The surface this nanobody covers on FliS, a flagellar secretion chaperone from Chromatiales, is helical and rich in charge. Glutamates and aspartates are spread across it, along with three arginines and a small hydrophobic patch formed by a tyrosine and two leucines.

Target sequence: MRANPYAQYQSIDLEAKVESASPHGLIGMLYEGFLTRVAQAKAAMLAGNFEQKGINVTKAHNILGGLKDGLNPEHSPELAERLGELYDYCQRRLLDASAQRDAEGFDEVASLIRDIKEAWDAIEPEVAQMAQAS

Starting nanobody: QLQLVETGGGLVKPGGSLRLSCVVSGFKLSRYAMAWVRQAPGKELEWVSSILAVADRTYYEDSVKGRFTISTDNAKNTLYLQMSSLKPEDTAVYYCARARRLRPGINADHWGQGTQVTVSS

The two are predicted to dock like this:
């Protein structure tokens, strides 16, 4: 049930689970992974563990990068552009929140991605693939 | 050479309407949080409204809720503030701003020159 935290990094021990996931399900796991990393960054920051905050911010930022790289504009160019712009905003805001030690900034990006994840989870897998790489 | 240029201010009677425009150049406004901020004579800057167009998220200061509407035309790279049911206390210079954060409050890194709105009998 727990999302595979290594899906984007293709861990050898977990590759069988990643290979069986649908493209729609894989993107959902990336959203969940992002939310987990932001929550861990916020908790680390509030506990004064700025090294762990930085590690989790970098991982969250890379997840958004992967989501951006996976966009497929051929079938739904307006949706792909809109998602890419949202991921860009979240990346910039996340780095600013980390640099300014702004816990509300972590909450803001988590809220934005949670809204997208809820919409993603609610749509048909075939329609969702129109916005992502084939 | 980022520029934010506000227009549409003027004199209007109480209960009237105005639409402010802010034409943006040097960046794509849909990728940033944008805000309207105002300063009444002798008062501090007051955040009015914010938008993140790409996420369809808008926020309003309590005193303008239901009367003001923030929006964008992304093709024209233009931010709008539609003001209705205007009151004398809305009299201020209104600034277009690029906000660092979407949340309420003054957090802008770039500003326009401002446009005067005067609500008077």
């Amino acid at each position: 049930m727990r999302a595979n935290p290594y899906a984007q990094y293709q861990s050898i021990d977990l590759e069988a689970k990643v290979e069986s996931a649908s493209p729609h399900g894989l993107i959902g796991m990336l959203y969940e992974g992002f939310l987990t990393r932001v929550a861990q960054a916020k908790a680390a920051m509030l506990a004064g563990n700025f090294e762990q905050k930085g590690i989790n911010v970098t991982k969250a930022h890379n997840i958004l990068g992967g989501l951006k790289d996976g966009l497929n504009p051929e079938h739904s160019p307006e949706l792909a552009e809109r998602l890419g712009e949202l991921y860009d905003y979240c990346q910039r805001r996340l780095l600013d929140a980390s640099a300014q030690r702004d816990a509300e900034g972590f909450d803001e990006v988590a809220s934005l991605i949670r809204d997208i994840k809820e919409a993603w989870d609610a749509i048909e897998p075939e329609v969702a693939q129109m916005a992502q790489a084939s | 050479q980022l520029q934010l240029v506000e227009t549409g201010g003027g004199l209007v009677k109480p209960g009237g309407s105005l639409r402010l425009s802010c034409v943006v150049s040097g960046f794509k406004l849909s990728r940033y949080a944008m805000a309207w901020v105002r300063q009444a004579p002798g008062k501090e800057l007051e955040w009015v409204s914010s938008i993140l167009a790409v996420a369809d998220r808008t926020y309003y200061e309590d005193s303008v809720k239901g009367r003001f509407t923030i929006s964008t035309d992304n093709a024209k790279n233009t931010l709008y503030l539609q003001m209705s049911s205007l009151k004398p206390e809305d009299t201020a210079v209104y600034y277009c701003a690029r906000a660092r954060r979407l949340r309420p409050g003054i957090n802008a890194d770039h500003w326009g020159q401002g446009t005067q709105v005067t609500v008077s009998s």

Every structure and binding effect here is computed by a model that predicts and assesses interfaces, and none is measured. Residues are numbered sequentially along each chain, without an antibody numbering scheme. Each design is made from, and compared with, the best sequence so far, called the baseline.

At the start, the binder's CDR1 lies against target Glu81, Glu85 and Arg92. CDR2 covers the hydrophobic patch (Leu86, Tyr89 and Leu112) and forms salt bridges with target Arg82 and Asp115, while CDR3 reaches target Arg93, Asp96 and Asp102.

## Design 1: positions 52 and 57

Swapping leucine 52 to asparagine and arginine 57 to asparagine, both in CDR2, is predicted to impair binding severely. In the baseline, Leu52 rests against target Tyr89 and Leu112, while Arg57 hydrogen-bonds to target Ser111, lies along Leu112 and pairs with Asp115. The variant cannot be placed reliably on the target. Asparagine offers neither leucine's hydrophobic surface nor arginine's reach and charge, so either swap could be responsible.

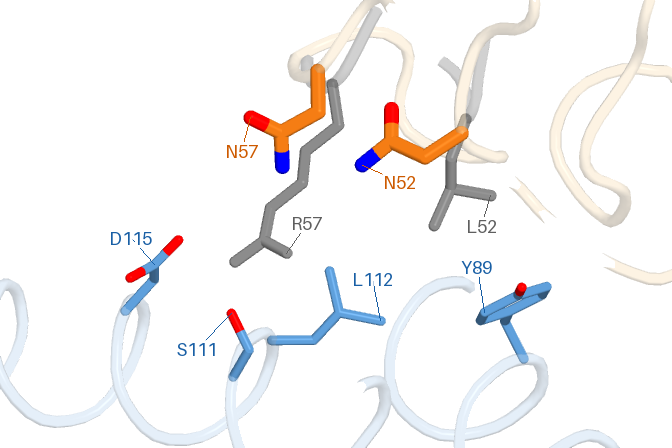
Leucine 52 and arginine 57 to asparagine, overlaid on the baseline pose, with old side chains gray, new ones orange and target Tyr89, Ser111, Leu112 and Asp115 blue. These views use one predicted model apiece and draw its polar contacts as dashes; the discussion ignores those that don't recur across predictions.

## Design 2: position 102

Changing leucine 102 to glycine in CDR3 leaves predicted binding about the same. The leucine only grazes target Tyr89 and Glu108, whereas glycine makes backbone hydrogen bonds to both. Elsewhere, salt bridges from binder Lys28 to target Glu85 and from binder Arg100 to target Asp96 disappear. The gains and losses may cancel, and the swap is not kept.

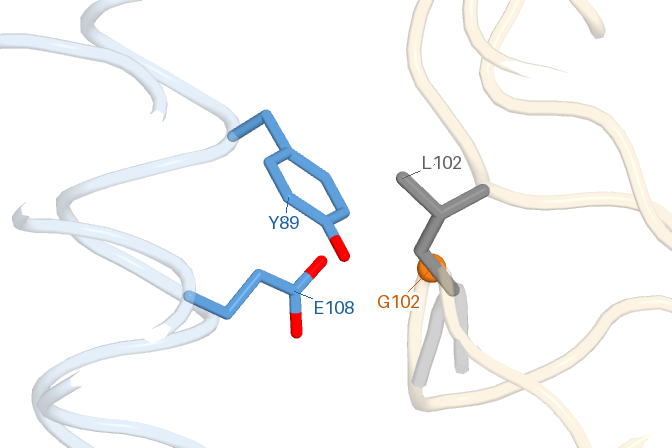
Leucine 102 to glycine, beside target Tyr89 and Glu108.

## Design 3: positions 57 and 100

With arginine 57 to glycine in CDR2 and arginine 100 to threonine in CDR3, the design comes out far behind in the prediction. These arginines form salt bridges with target Asp115 and Asp96, respectively, and neither replacement can do so. No dependable pose emerges, plausibly because two charged anchors on an acidic surface go at once.

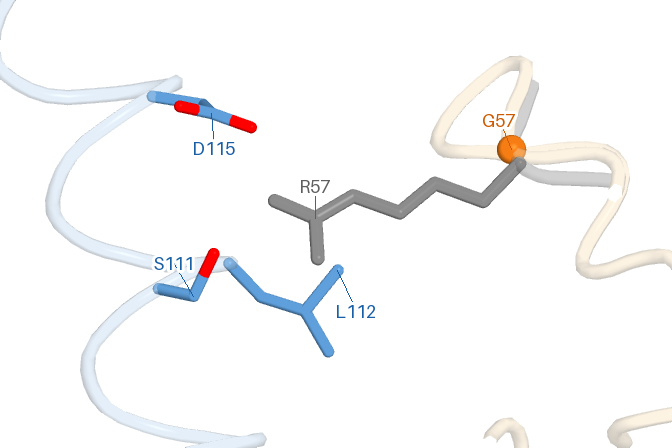
Arginine 57 to glycine, with target Ser111, Leu112 and Asp115.

## Design 4: position 104

The CDR3 swap of proline 104 to arginine is predicted to improve binding greatly, and it becomes part of the baseline. Neither residue holds a steady contact with the target, so direct contacts do not explain the result. Nearby, binder Arg100 gains a backbone hydrogen bond to target Arg93 and binder Arg101 gains a salt bridge to target Glu104. In CDR1, Ser30 loses its hydrogen bond to target Glu85. Releasing proline's backbone constraint may let the loop settle differently, and the added positive charge may suit the acidic surroundings.

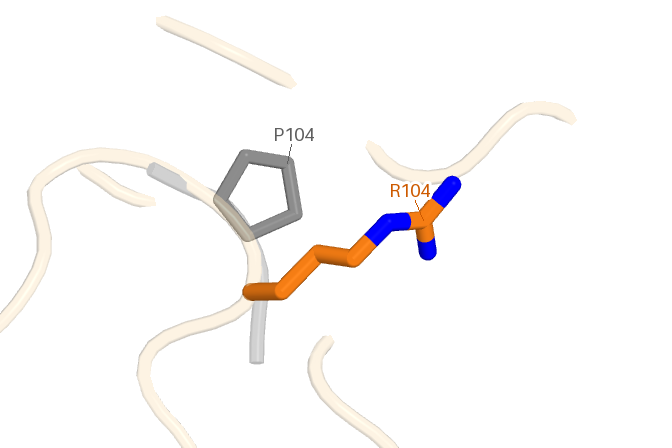
Proline 104 to arginine, with no target residue near enough to be drawn.

## Design 5: positions 54 and 57

Valine 54 to aspartate, combined with arginine 57 to serine, underperforms heavily in silico. In CDR2, Val54 nestles against target Arg82, Glu85 and Leu86 and makes a backbone hydrogen bond to Arg82. Aspartate would bring a negative charge next to Glu85, while serine would give up the salt bridge to target Asp115. Both are plausible costs, though the variant has no trustworthy pose to check them against.

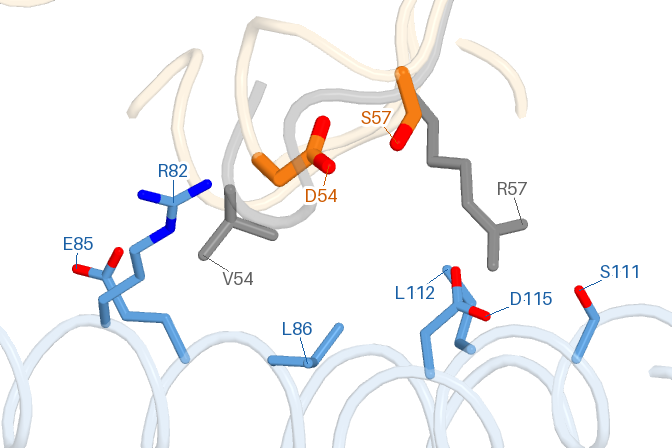
Valine 54 to aspartate and arginine 57 to serine, overlaid on the baseline pose with target Arg82, Glu85, Leu86, Ser111, Leu112 and Asp115.

## Design 6: position 31

Taking arginine 31 to glycine in CDR1 puts the design far ahead in the prediction, so Gly31 joins Arg104 in the baseline. The arginine lies against target Glu85 and forms a salt bridge with it. Glycine gives up both contacts but keeps the backbone hydrogen bond to target Arg92. Binder Ser30 regains its bond to Glu85, while binder Arg100 loses its backbone bond to target Arg93. One reading is that a side chain here costs more in crowding or backbone strain than its salt bridge returns.

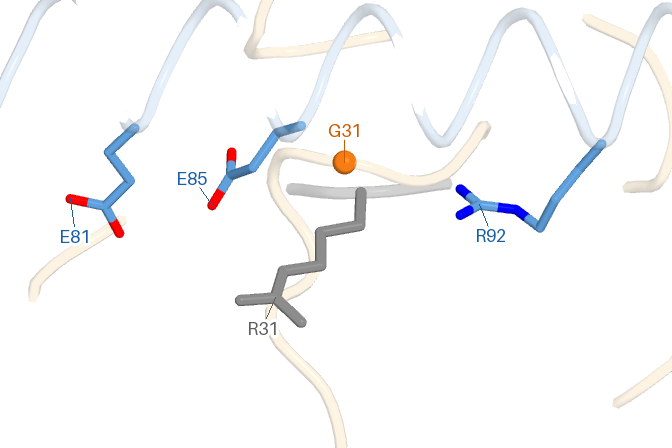
Arginine 31 to glycine, near target Glu81, Glu85 and Arg92.

## Design 7: position 31

A design with glycine 31 to serine is predicted to bind worse. Serine retains the backbone bond to target Arg92 and adds a hydrogen bond to Glu85. Binder Lys28 also settles against Glu85, and binder Arg104 pairs with target Glu104. These added contacts do not account for the decline, which may reflect a preference for glycine's small size or flexibility.

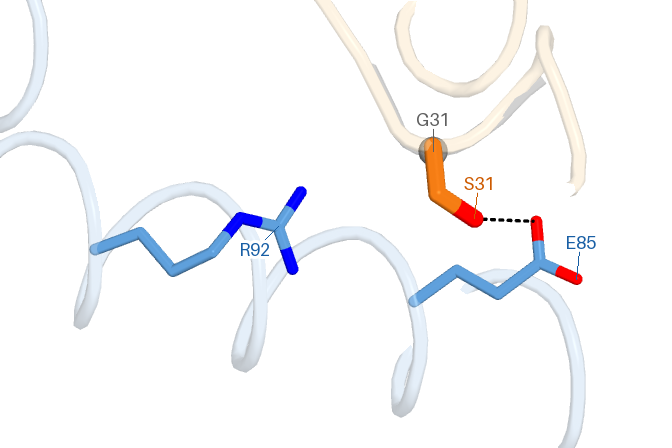
Glycine 31 to serine, with target Glu85 and Arg92.

## Design 8: positions 32 and 102

Together, tyrosine 32 to lysine in CDR1 and leucine 102 to tyrosine in CDR3 are predicted to impair binding sharply. Tyr32 lies against target Arg92, and lysine keeps that contact while bringing two positive charges together. Leu102, which in this baseline leans on target Glu108, gives way to a ring that also touches Tyr89 and Leu112. Charge repulsion is a likely cost, but the pairing leaves the new tyrosine's effect unknown.

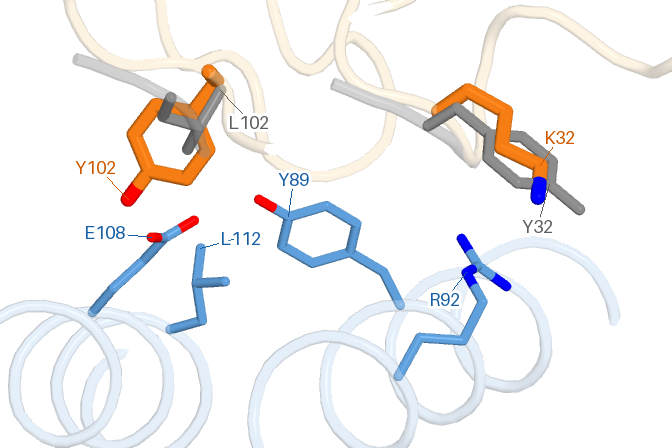
Tyrosine 32 to lysine and leucine 102 to tyrosine, among target Tyr89, Arg92, Glu108 and Leu112.

## Design 9: position 52

On its own, leucine 52 to valine underperforms the baseline by a wide margin in silico. Leucine spans target Tyr89 and Leu112, and with valine the model finds no convincing placement for the nanobody. Valine is still hydrophobic, but it is shorter and branches closer to the backbone, which suggests that this patch needs reach and shape as well as a nonpolar surface.

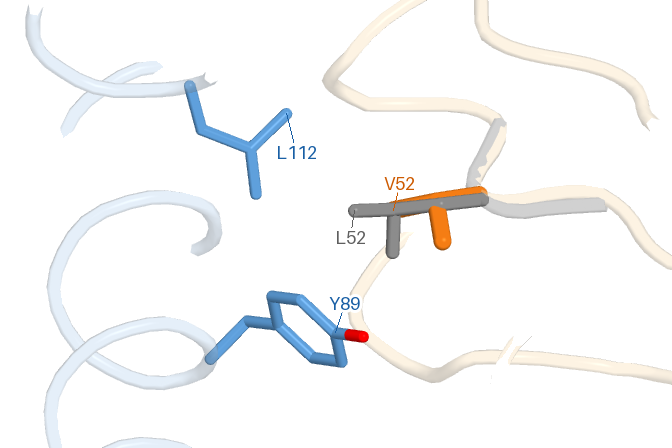
Leucine 52 to valine, facing target Tyr89 and Leu112.

## Design 10: positions 52 and 54

Pairing leucine 52 to valine with valine 54 to phenylalanine gives a design predicted to bind far worse. Its pose is again uncertain. Phenylalanine might crowd the spot where Val54 meets target Arg82 and Leu86, but Val52 alone already causes a large drop. All this shows is that the bigger neighbor does not rescue it.

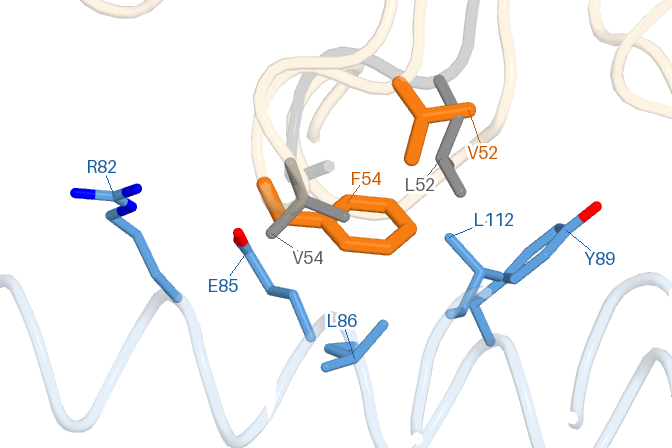
Leucine 52 to valine and valine 54 to phenylalanine, with target Arg82, Glu85, Leu86, Tyr89 and Leu112.

## Design 11: position 31

Glycine 31 to glutamine comes out far behind in the prediction. The backbone bond to target Arg92 survives, and glutamine both touches and hydrogen-bonds to target Glu85, while binder Ser30 loses its own bond to that residue. The longer side chain may be competing for limited room, consistent with a larger penalty than serine's.

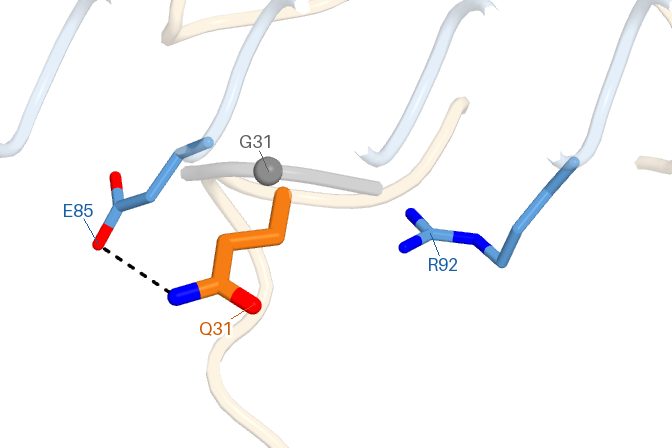
Glycine 31 to glutamine, beside target Glu85 and Arg92.

## Design 12: position 32

Swapping tyrosine 32 to arginine is predicted to impair binding. Both side chains sit against target Arg92, but tyrosine offers it a neutral aromatic ring and arginine presents a like charge. This single swap supports the idea that repulsion also contributes with lysine in design 8.

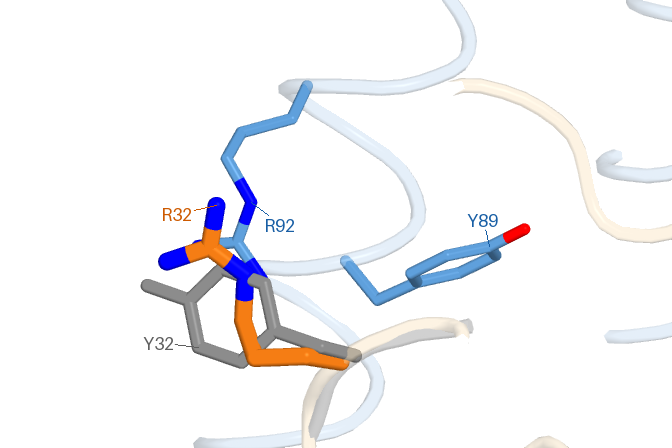
Tyrosine 32 to arginine, near target Tyr89 and Arg92.

## Design 13: positions 31 and 57

With glycine 31 to tryptophan and arginine 57 to tyrosine, the nanobody is predicted to bind much worse. No reliable complex is obtained, so any explanation rests on the baseline's contacts. Tryptophan would add considerable bulk where the Gly31 backbone bonds to target Arg92, and tyrosine cannot replace the salt bridge to target Asp115.

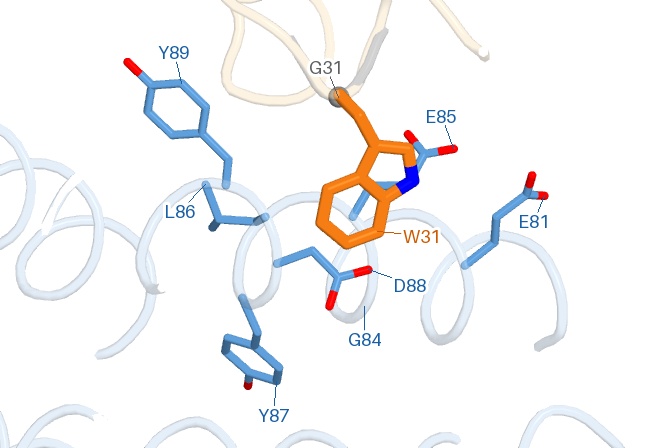
Glycine 31 to tryptophan, overlaid on the baseline pose near target Glu81, Gly84, Glu85, Asp88 and Tyr89.

## Design 14: positions 57 and 102

Arginine 57 to serine plus leucine 102 to tryptophan strongly underperforms in silico. Ser57 holds no steady contact, so arginine's links to target Ser111, Leu112 and Asp115 are all gone. Trp102 keeps leucine's contact with target Glu108 and adds a hydrogen bond to it. Binder Arg101 now rests on target Arg93, but binder Arg100 loses its salt bridge to Asp96. The missing Arg57 contacts are a likely cause, although tryptophan may also disturb CDR3.

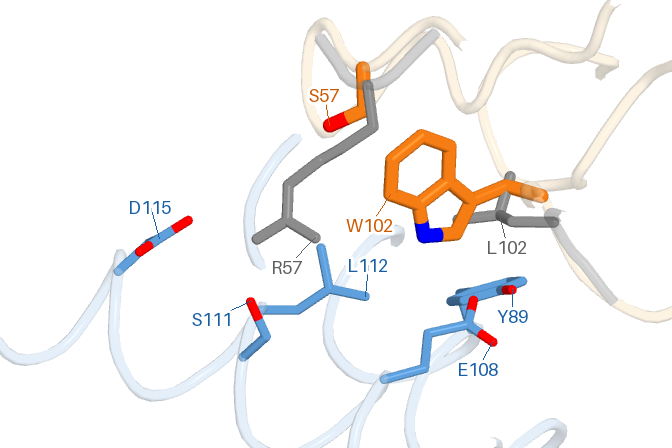
Arginine 57 to serine and leucine 102 to tryptophan, with target Tyr89, Glu108, Ser111, Leu112 and Asp115.

## Design 15: positions 30 and 101

Serine 30 to arginine in CDR1 plus arginine 101 to glycine in CDR3 outperforms the baseline in silico, and both swaps are carried forward. Where serine hydrogen-bonds to target Glu85, Arg30 forms salt bridges with both Glu78 and Glu85.

Removing binder Arg101 sacrifices a salt bridge to target Glu104, but also takes a positive charge away from target Arg93. Gly101 only brushes the surface, while its neighbors engage more closely: Arg100 gains a backbone bond to target Arg93 and lies against Asp96, and Leu102 gains a backbone bond to target Glu108. Better charge matching in either loop could explain the gain.

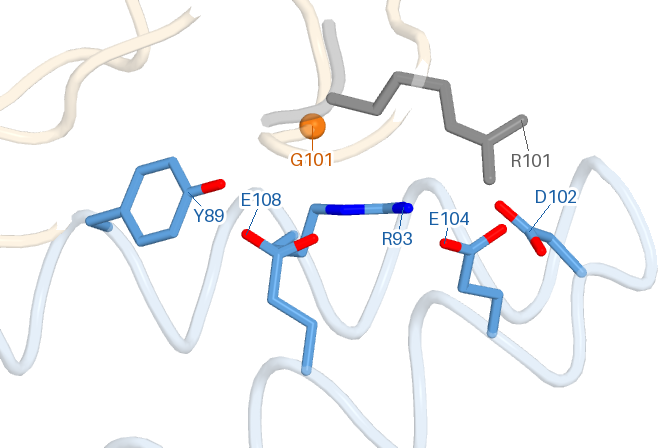
Arginine 101 to glycine, among target Tyr89, Arg93, Asp102, Glu104 and Glu108.

## Design 16: positions 31 and 55

Changing glycine 31 to histidine and alanine 55 to leucine is predicted to impair binding greatly. Histidine keeps the backbone bond to target Arg92 and, like glutamine, touches and hydrogen-bonds to Glu85. In CDR2, Leu55 presses on target Leu86, which alanine scarcely reaches. However, binder Val54 loses contact with Leu86, Leu52 loses target Leu112, and Lys28 loses its salt bridge to target Glu81. Added bulk at one or both positions seems to displace existing contacts.

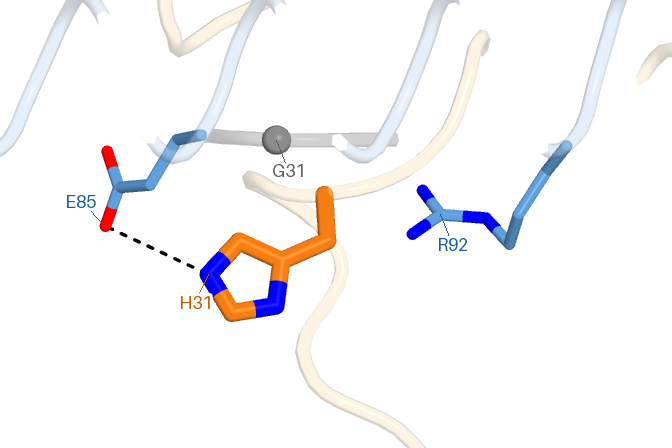
Glycine 31 to histidine, with target Glu85 and Arg92.

## Design 17: positions 55 and 101

Alanine 55 to arginine with glycine 101 to lysine falls far behind in the prediction. Ala55 sits at the edge of contact with target Arg82, Leu86 and Leu112, as Gly101 does with target Tyr89, Arg93 and Glu108. Each swap would put a long, positive side chain near a target arginine, so crowding and repulsion are both possible, but the pose is too uncertain to tell.

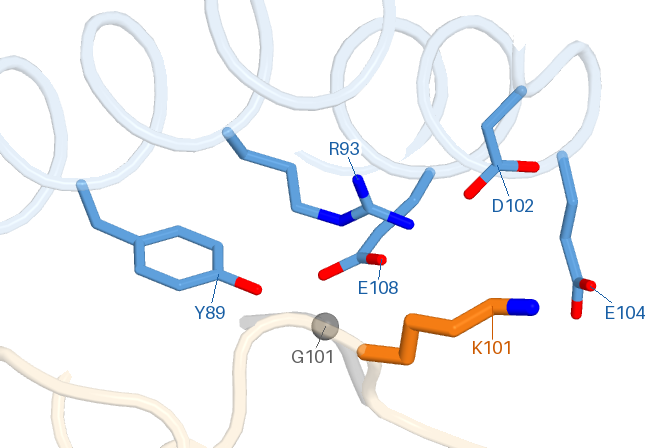
Glycine 101 to lysine, overlaid on the baseline pose with target Tyr89, Arg93, Asp102, Glu104 and Glu108.

## What the predictions favor

Design 15 is the best of the series and is predicted to bind far better than the start. It carries serine 30 to arginine, arginine 31 to glycine, arginine 101 to glycine and proline 104 to arginine, and its interface is modelled with confidence.

Its sequence: QLQLVETGGGLVKPGGSLRLSCVVSGFKLRGYAMAWVRQAPGKELEWVSSILAVADRTYYEDSVKGRFTISTDNAKNTLYLQMSSLKPEDTAVYYCARARGLRRGINADHWGQGTQVTVSS

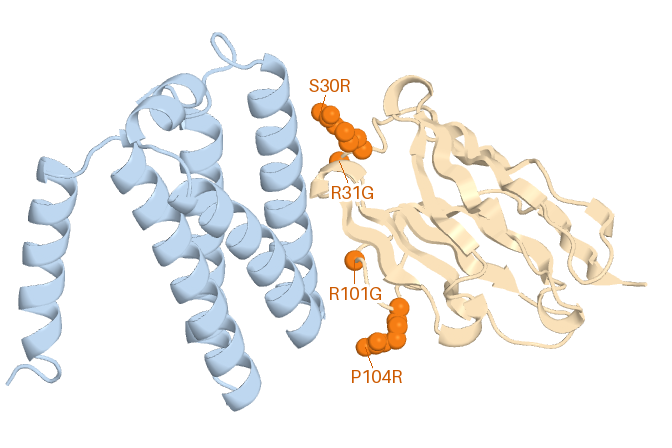
The whole final complex, with the target pale blue, the binder pale orange and the side chains that differ from the start as orange spheres.

On the hydrophobic patch, the predictions favor closely fitted nonpolar side chains. Binder Leu52 covers target Tyr89 and Leu112, Val54 meets Arg82 and Leu86, and Ala33 touches Tyr89. Even valine is a poor substitute at 52. The case for keeping Val54 and a small residue at 55 is less direct, since they change only alongside other swaps.

Around that patch, the favored design matches charges locally. Binder Lys28 pairs with target Glu81, Arg30 with Glu78 and Glu85, Asp56 with Arg82, Arg57 with Asp115, Arg100 with Asp96, and Arg103 with Glu104. Every design lacking Arg57 falls far behind, although each carries a second swap.

In the binder's loops, the predictions prefer glycine at 31 for the backbone contact with target Arg92, tyrosine at 32 against that same arginine, and arginine over proline at 104. Glycine at 101 is supported only together with Arg30, and position 102 tolerates losing its side chain in the starting design. They argue against adding a side chain at 31 just to gain contacts, shortening Leu52, or placing positive charge beside target Arg92 and probably Arg93, however acidic the surface is overall.